The starting design was a helical minibinder of 70 residues, set against DNA phosphorothioation-associated protein 4 from Halobacteria, or possibly one domain of it.

Target sequence: MSFRLSDDAREYFDDIEDKSSTGRFDSMWDKYYFAAMIGIKARDRVPIDKEPSAEPFVDTVIEDYADQKFELYAALIMAEINRQHIPKEEEDEIRELMLNILDSTDPTRLSDHGKELLNCYAEQGHKILQNSGPTPKEFDEFLRQYHKVLNEI

Starting binder sequence: MSEKVEKAIDKGADKLEEKTGLKELVEEAKKKAKEFVKEIEEEDSENEEVLIQRGIIYLYVMYLLLEENN

Structure prediction before any mutation:
Amino acid sequence: MSFRLSDDAREYFDDIEDKSSTGRFDSMWDKYYFAAMIGIKARDRVPIDKEPSAEPFVDTVIEDYADQKFELYAALIMAEINRQHIPKEEEDEIRELMLNILDSTDPTRLSDHGKELLNCYAEQGHKILQNSGPTPKEFDEFLRQYHKVLNEI
Amino acid sequence: MSEKVEKAIDKGADKLEEKTGLKELVEEAKKKAKEFVKEIEEEDSENEEVLIQRGIIYLYVMYLLLEENN
Repeated sequence: MSFRLSDDAREYFDDIEDKSSTGRFDSMWDKYYFAAMIGIKARDRVPIDKEPSAEPFVDTVIEDYADQKFELYAALIMAEINRQHIPKEEEDEIRELMLNILDSTDPTRLSDHGKELLNCYAEQGHKILQNSGPTPKEFDEFLRQYHKVLNEI
Repeated sequence: MSEKVEKAIDKGADKLEEKTGLKELVEEAKKKAKEFVKEIEEEDSENEEVLIQRGIIYLYVMYLLLEENN
């Protein structure tokens, strides 16, 4: 199982990057991360059976994000806790969910299920961004729109 | 729980406090992360690196849950 960003999401981010004269996304992971964080913040993802089937771009979180990956995993787990309405007092359920989302032998990695979930959050996050207003022409404009959307959700 | 694992959780909590400034919430999340690691250590013979990593992730999850309800 790998990280996947849909063709529509790739087109959205690529269009911004192609038109911008002042900045760009550093990698495909940056595009994916922006989208995933919107979905996670919104507690909103596409259903698993609607997971993007586009070509994978990486199998693991890239080294530039090594310091942030546990925060990302925790945010993903938190989003699922909220979606499943698990009370904070149900520590056994929270533990079981966490162990299902993380790799069973290497918690520096997501399980196959965890990657599926994150792909679904990224797909929904891209849809939220795309529907929040006109597609930005500049990278700076994208960042302002992005922060506005984060504050609204 | 080994001294190495406990120190790693302490360090993770220190970084979280530095980033957030929310000392009381981080201290409570740290306590829960240490309890969590003690429980899985008793149930599972995992190596110290796995225990540390699960503890750090649980620290962040508990912090987020506490912040949401505060």

All structures and binding changes described here were predicted by computation, and none was observed experimentally.

The binder's third helix supplied most of the interface. Near its beginning, V50, Q53 and R54 lay against a target loop around P107. Further along, I57, Y58, Y60, V61, L64 and L65 covered a largely nonpolar helical surface that included target F70, A74, M78 and M98. Salt bridges linked binder K19, K32, E43 and E68 to target E71, E91, R95 and R43, respectively. Each mutant was made from the best binder so far, called the working design.

The predicted binding call for Y60->T/L64->F was a loss. Y60 had touched target F70, E71 and A74, whereas the short threonine reached only A74. At position 64, phenylalanine kept target M78 but gave up A74. Reduced packing probably mattered, although neither mutation could be blamed separately.

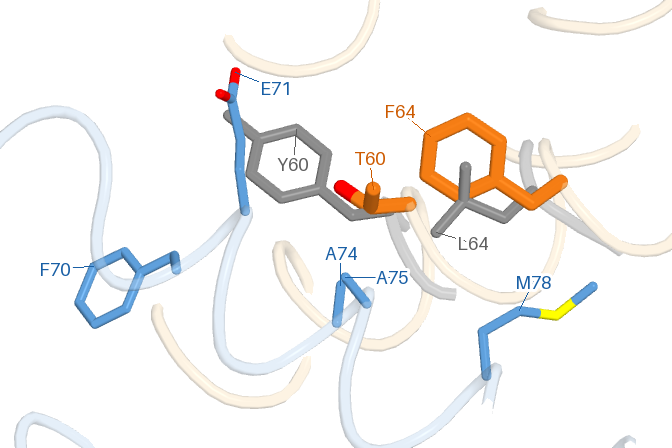
Y60->T/L64->F near target F70, E71, A74 and M78, with old side chains gray, new ones orange and target residues blue. Throughout, dashed lines are the polar contacts of just the one model drawn; the discussion ignores those that don't recur across predictions.

Relative to the working design, I57->N was predicted to disfavor complex formation. Asparagine gained a hydrogen bond to the backbone of target P107, but both it and binder F36 lost touch with target M98. The new bond apparently did not repay the cost of placing an amide among nonpolar groups.

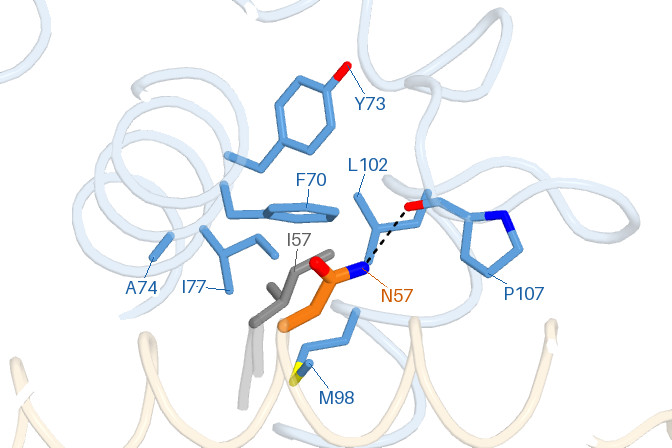
I57->N among target F70, M98, L102 and P107.

Modelled binding after I40->K/L64->I/E68->W was much weaker. Tryptophan removed the carboxylate that had paired with target R43 and hydrogen-bonded to target N82, a plausible cost. However, the mutant could not be placed reliably on the target, and the share of each mutation remained unknown.

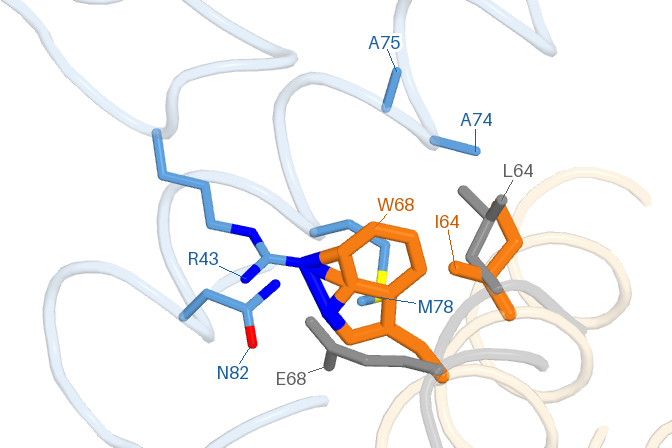
E68->W and L64->I near target R43, M78 and N82.

For Q53->L/R54->L/Y60->P, the computed result was a large loss of binding, with no trustworthy arrangement of the complex. The leucines replaced polar residues that had met the target loop. Proline, which lacks a backbone amide hydrogen, may also have disrupted the main binding helix.

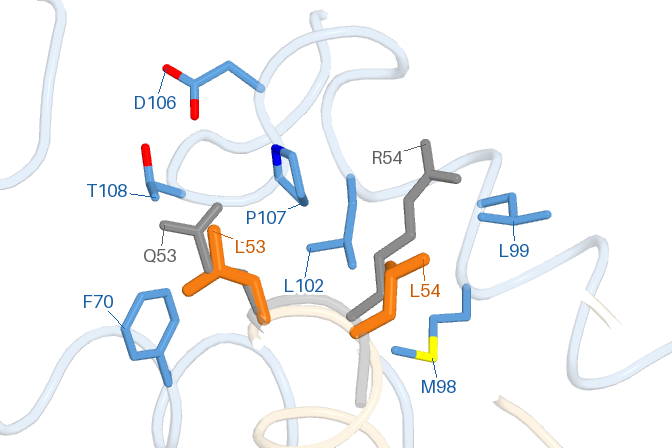
Q53->L and R54->L beside target F70, L99 and P107.

The call for R54->V was essentially no change in predicted binding, so the starting design stayed in place. Arginine's hydrogen bond to the backbone of target S104 disappeared, while valine kept target P107 and exchanged L99 for M98. New contacts, including a hydrogen bond from binder Y58 to target R95, may have compensated.

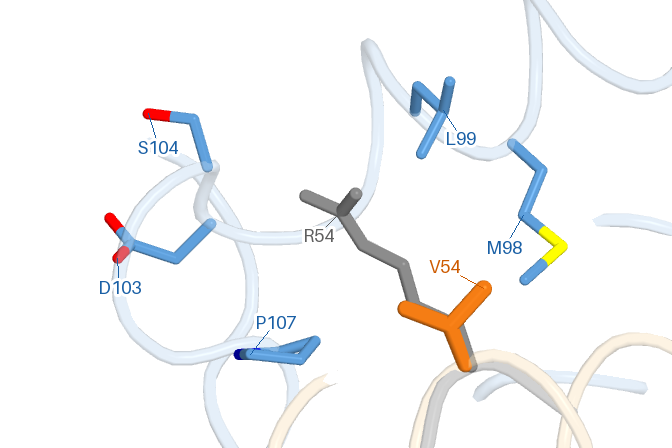
R54->V near target M98, L99, S104 and P107.

Q53->N appeared to favor complex formation in the model, and this mutant became the working design. Asparagine retained the amide on a side chain one methylene shorter, still touching target F70 and P107 but no longer T108. It may have fitted more easily beside the loop, though the contacts alone did not explain the gain.

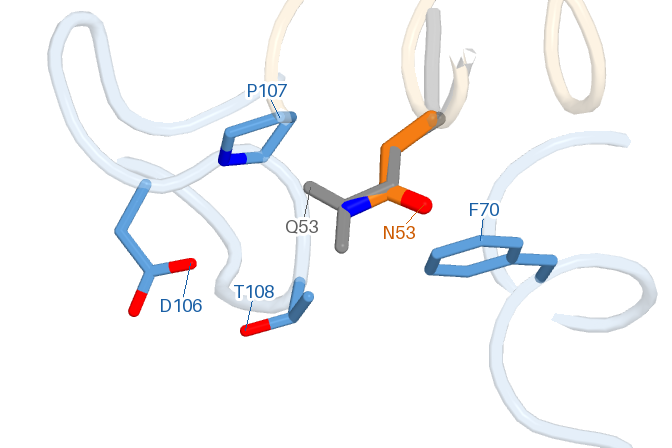
Q53->N beside target F70, P107 and T108.

Binding after N53->Q/Y60->P was expected to be much weaker, and no dependable complex emerged. Restoring glutamine undid the preceding gain, while proline again replaced the tyrosine that had covered target F70, E71 and A74. Distortion of the helix was a likely additional penalty.

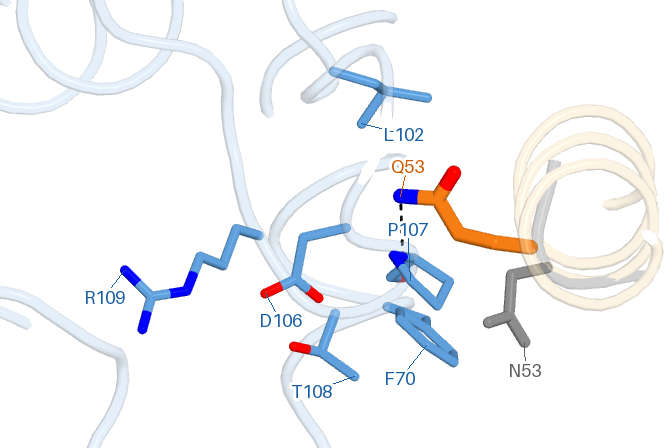
N53->Q near target F70, L102, P107 and T108.

When N69->D was examined, its computed binding was about level with that of the working design, and it was not kept. Aspartate added a salt bridge to an existing contact with target K88. Such pairs often yield little at an interface edge, where water competes for both charges.

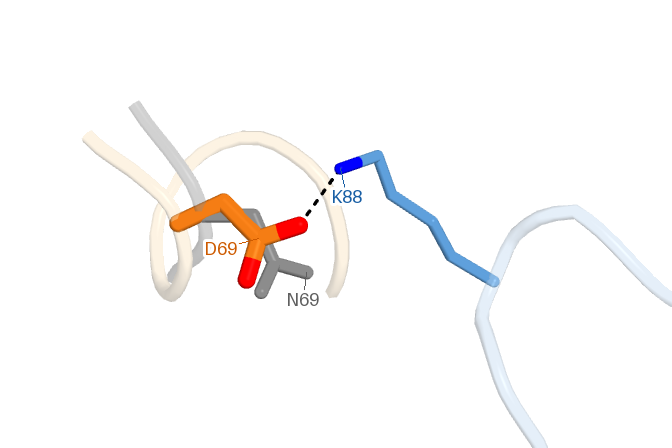
N69->D next to target K88.

The prediction for L64->W/L65->W was a large loss of binding. The leucines had together covered target A74, M78 and I81. Two bulky indole rings may have been too much for this surface, but without a reliable model of the complex, crowding remained an inference.

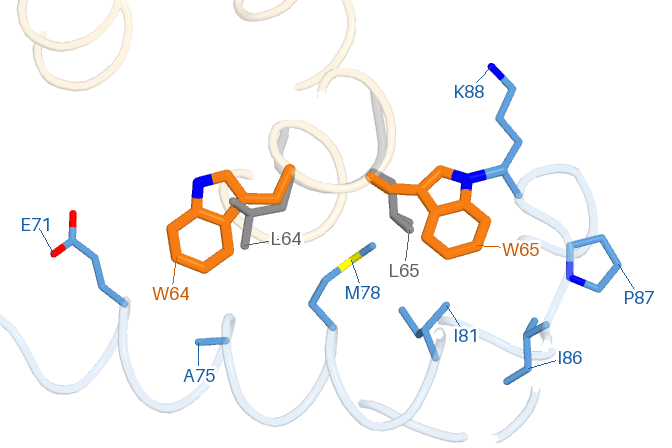
L64->W/L65->W near target A75, M78 and I81.

Compared with the working design, V61->W/L64->I was predicted to disfavor complex formation strongly, and its placement was uncertain. The small V61 had nestled against target A74 and I77, where tryptophan might have held the helices apart. Isoleucine's branching near the backbone could also have altered packing at position 64.

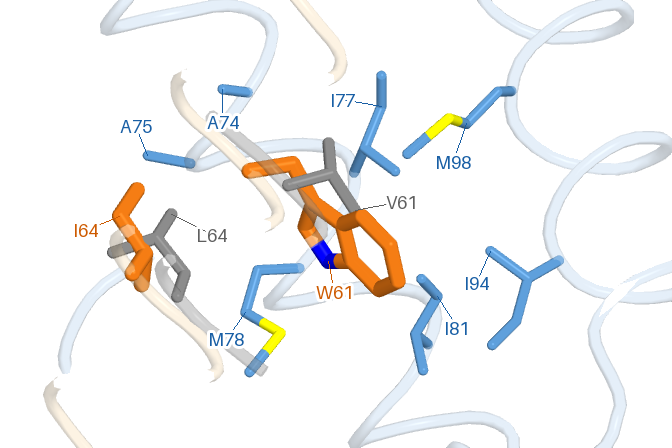
V61->W/L64->I among target A74, I77, M78 and M98.

Computed binding after L64->H was weaker. Histidine stayed against target M78 but lost A74, and a salt bridge regained between binder E68 and target R43 did not make up the difference. This single mutation suggested that the site suited an aliphatic side chain better than a polar ring.

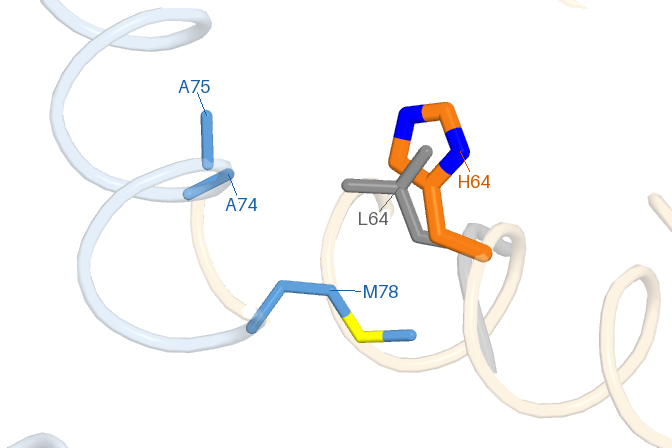
L64->H beside target A74, A75 and M78.

For G12->A/D44->F/Y60->L, the result was a predicted gain in binding, and all three mutations were carried forward. L60 preserved tyrosine's contacts with target F70, E71 and A74. In a binder loop, F44 reached target L99, where aspartate had made no lasting contact, and binder I57 picked up target P107. A12 had no steady partner on the target but may have stabilized the first helix. The credit could not be divided.

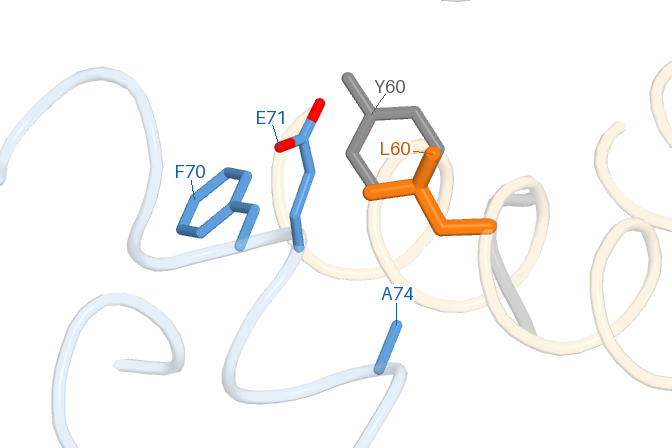
Y60->L against target F70, E71 and A74.

The modelled binding call for N53->F was a large loss. The ring added contacts with target Y73 and T108, but binder R54 and I57 both lost target P107, and R54 lost its hydrogen bond to target S104. Phenylalanine seemed to gain its own contacts at the expense of these neighbors.

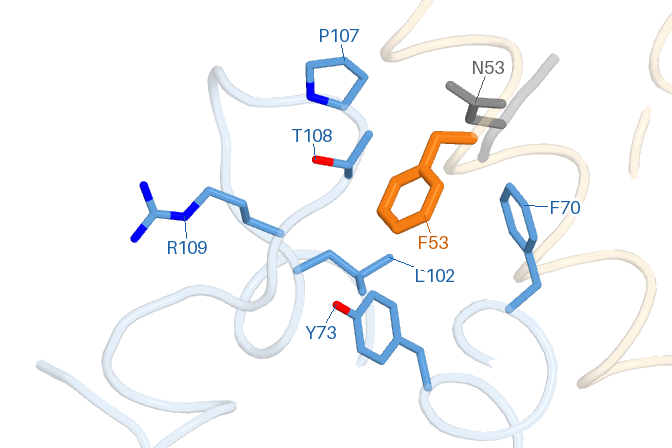
N53->F among target F70, Y73, P107 and T108.

N53->E was computed to disfavor complex formation. Glutamate still touched target F70 and P107, and binder R54 gained a hydrogen bond to the backbone of target D103. However, binder I57 and M62 lost target P107 and I94, respectively. A longer, charged side chain may have been awkward beside the nonpolar rings.

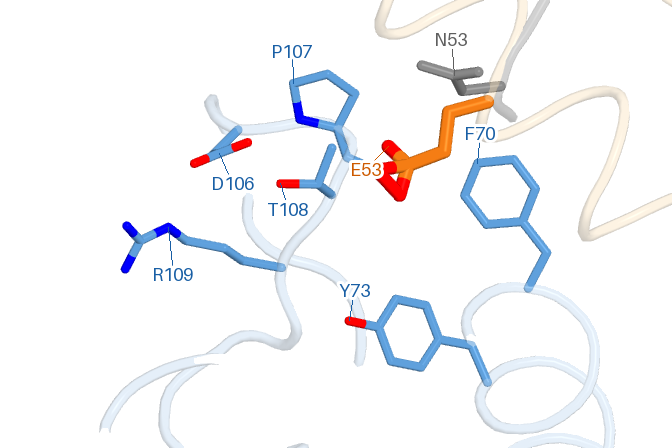
N53->E near target F70, D106 and P107.

Predicted binding after I40->E/N53->F/R54->Y was about the same, and the working design was retained. E40 formed a salt bridge with target R95, F53 spread onto target Y73, L102 and T108, and Y54 hydrogen-bonded to the target backbone at D103 instead of S104. One or both accompanying mutations evidently offset the penalty that F53 had carried alone.

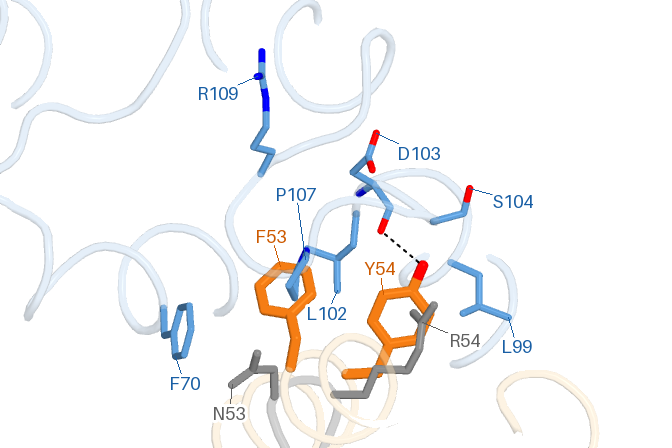
N53->F and R54->Y beside target F70, L102, D103 and P107.

Examination of I40->V/L60->F/E68->A gave a large loss in computed binding. V40 only grazed target R95, and F60 lacked leucine's contact with target A74. A68 could not hydrogen-bond to target N82 and scarcely reached M78. The interface had thinned in several places, any of which might have contributed.

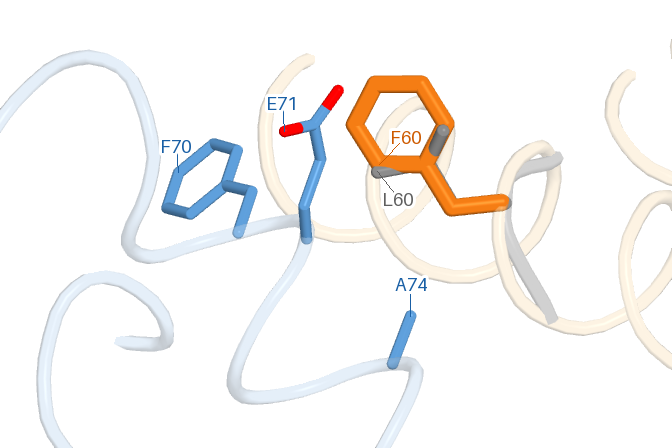
L60->F against target F70, E71 and A74.

For V50->W, the call was a loss of predicted binding. Tryptophan kept target P107 and hydrogen-bonded to the backbone of target S104. Binder R54 surrendered both partners and turned to target L102 and D103, while binder I57 also lost target P107. The large ring seemed to displace useful interactions around the loop.

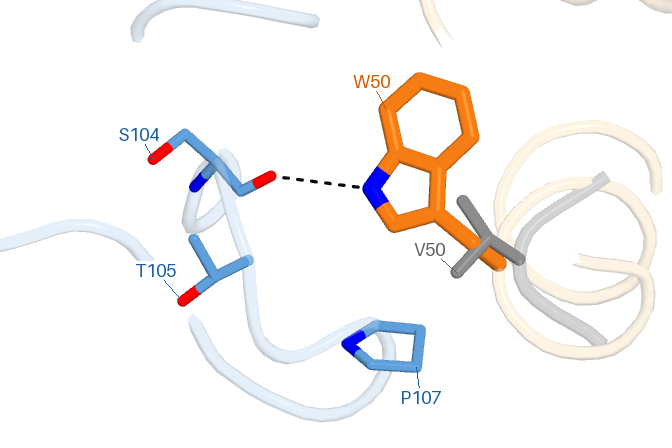
V50->W beside target S104, T105 and P107.

In the model, K32->E/Y58->F/L64->F strongly disfavored complex formation. The charge reversal replaced a salt bridge to target E91 with a probably repulsive pairing of acids. F58 and F64 added contacts with target I94 and A75, respectively, although binder M62 lost target I94. Repulsion was a plausible cause, but it was not tested alone.

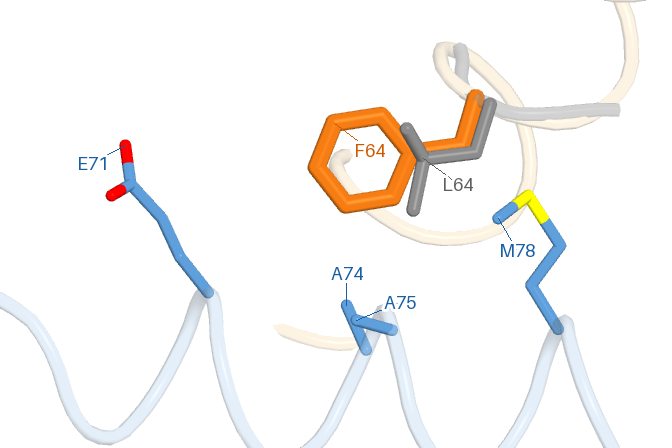
L64->F near target A74, A75 and M78.

Binding after I40->Q/R54->K was predicted to be stronger, and both mutations were kept. Q40 gave up isoleucine's packing on target R95 and only brushed L99. K54 held target L99 and P107 without arginine's contacts to M98 and S104. Binder Y58 now lay against target R95 and hydrogen-bonded to it. That may have helped, but the same contacts had appeared with R54->V without a net gain.

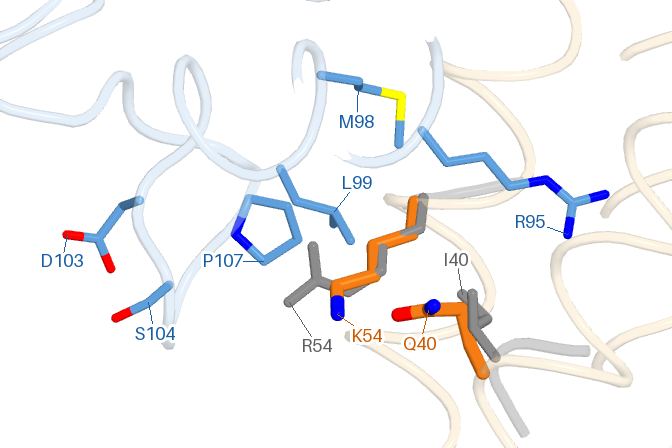
I40->Q/R54->K near target R95, L99 and P107.

This last mutant was the best design overall, with predicted binding far better than at the start and a confidently modelled interface. It carried G12->A/I40->Q/D44->F/Q53->N/R54->K/Y60->L.

Final binder sequence: MSEKVEKAIDKAADKLEEKTGLKELVEEAKKKAKEFVKEQEEEFSENEEVLINKGIIYLLVMYLLLEENN

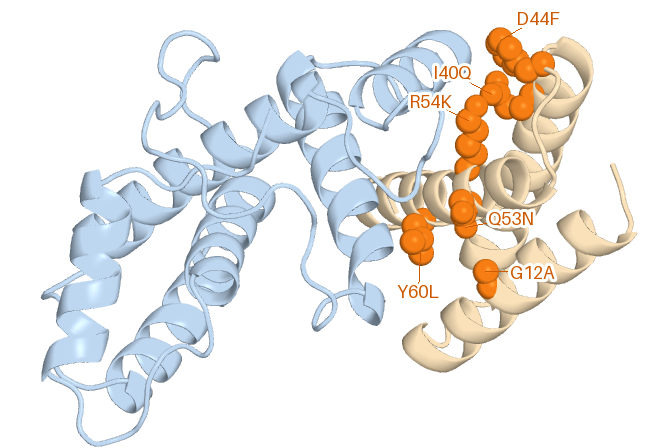
The final complex, with the target pale blue, the binder pale orange and side chains that differ from the start as orange spheres.

For this target, the predictions favored an unbroken helix bearing medium-sized aliphatic side chains. Binder I57, L60, V61, L64 and L65 covered target F70, A74, I77, M78, I81 and L102, flanked by binder F36 and Y58 on target R95 and M98. At the target's P107 loop, the preferred binder combination was a small V50, a short neutral N53 and K54, although position 54 also tolerated valine. Only the gain from N53 was isolated by a single mutation. Around this core, the best design kept complementary charges, with binder K19, K32, E39 and E68 facing target E71, E91, R95 and R43.

The predictions argued against asparagine at binder position 57, histidine at 64, tryptophan at 50, and glutamate or an uncompensated phenylalanine at 53. With less certainty, because the mutations came in groups, they also disfavored proline at 60, tryptophan at 61, 64 or 65, an acid at 32 and removal of E68. Added contacts were no guarantee of better predicted binding, especially when they cost neighboring residues their own.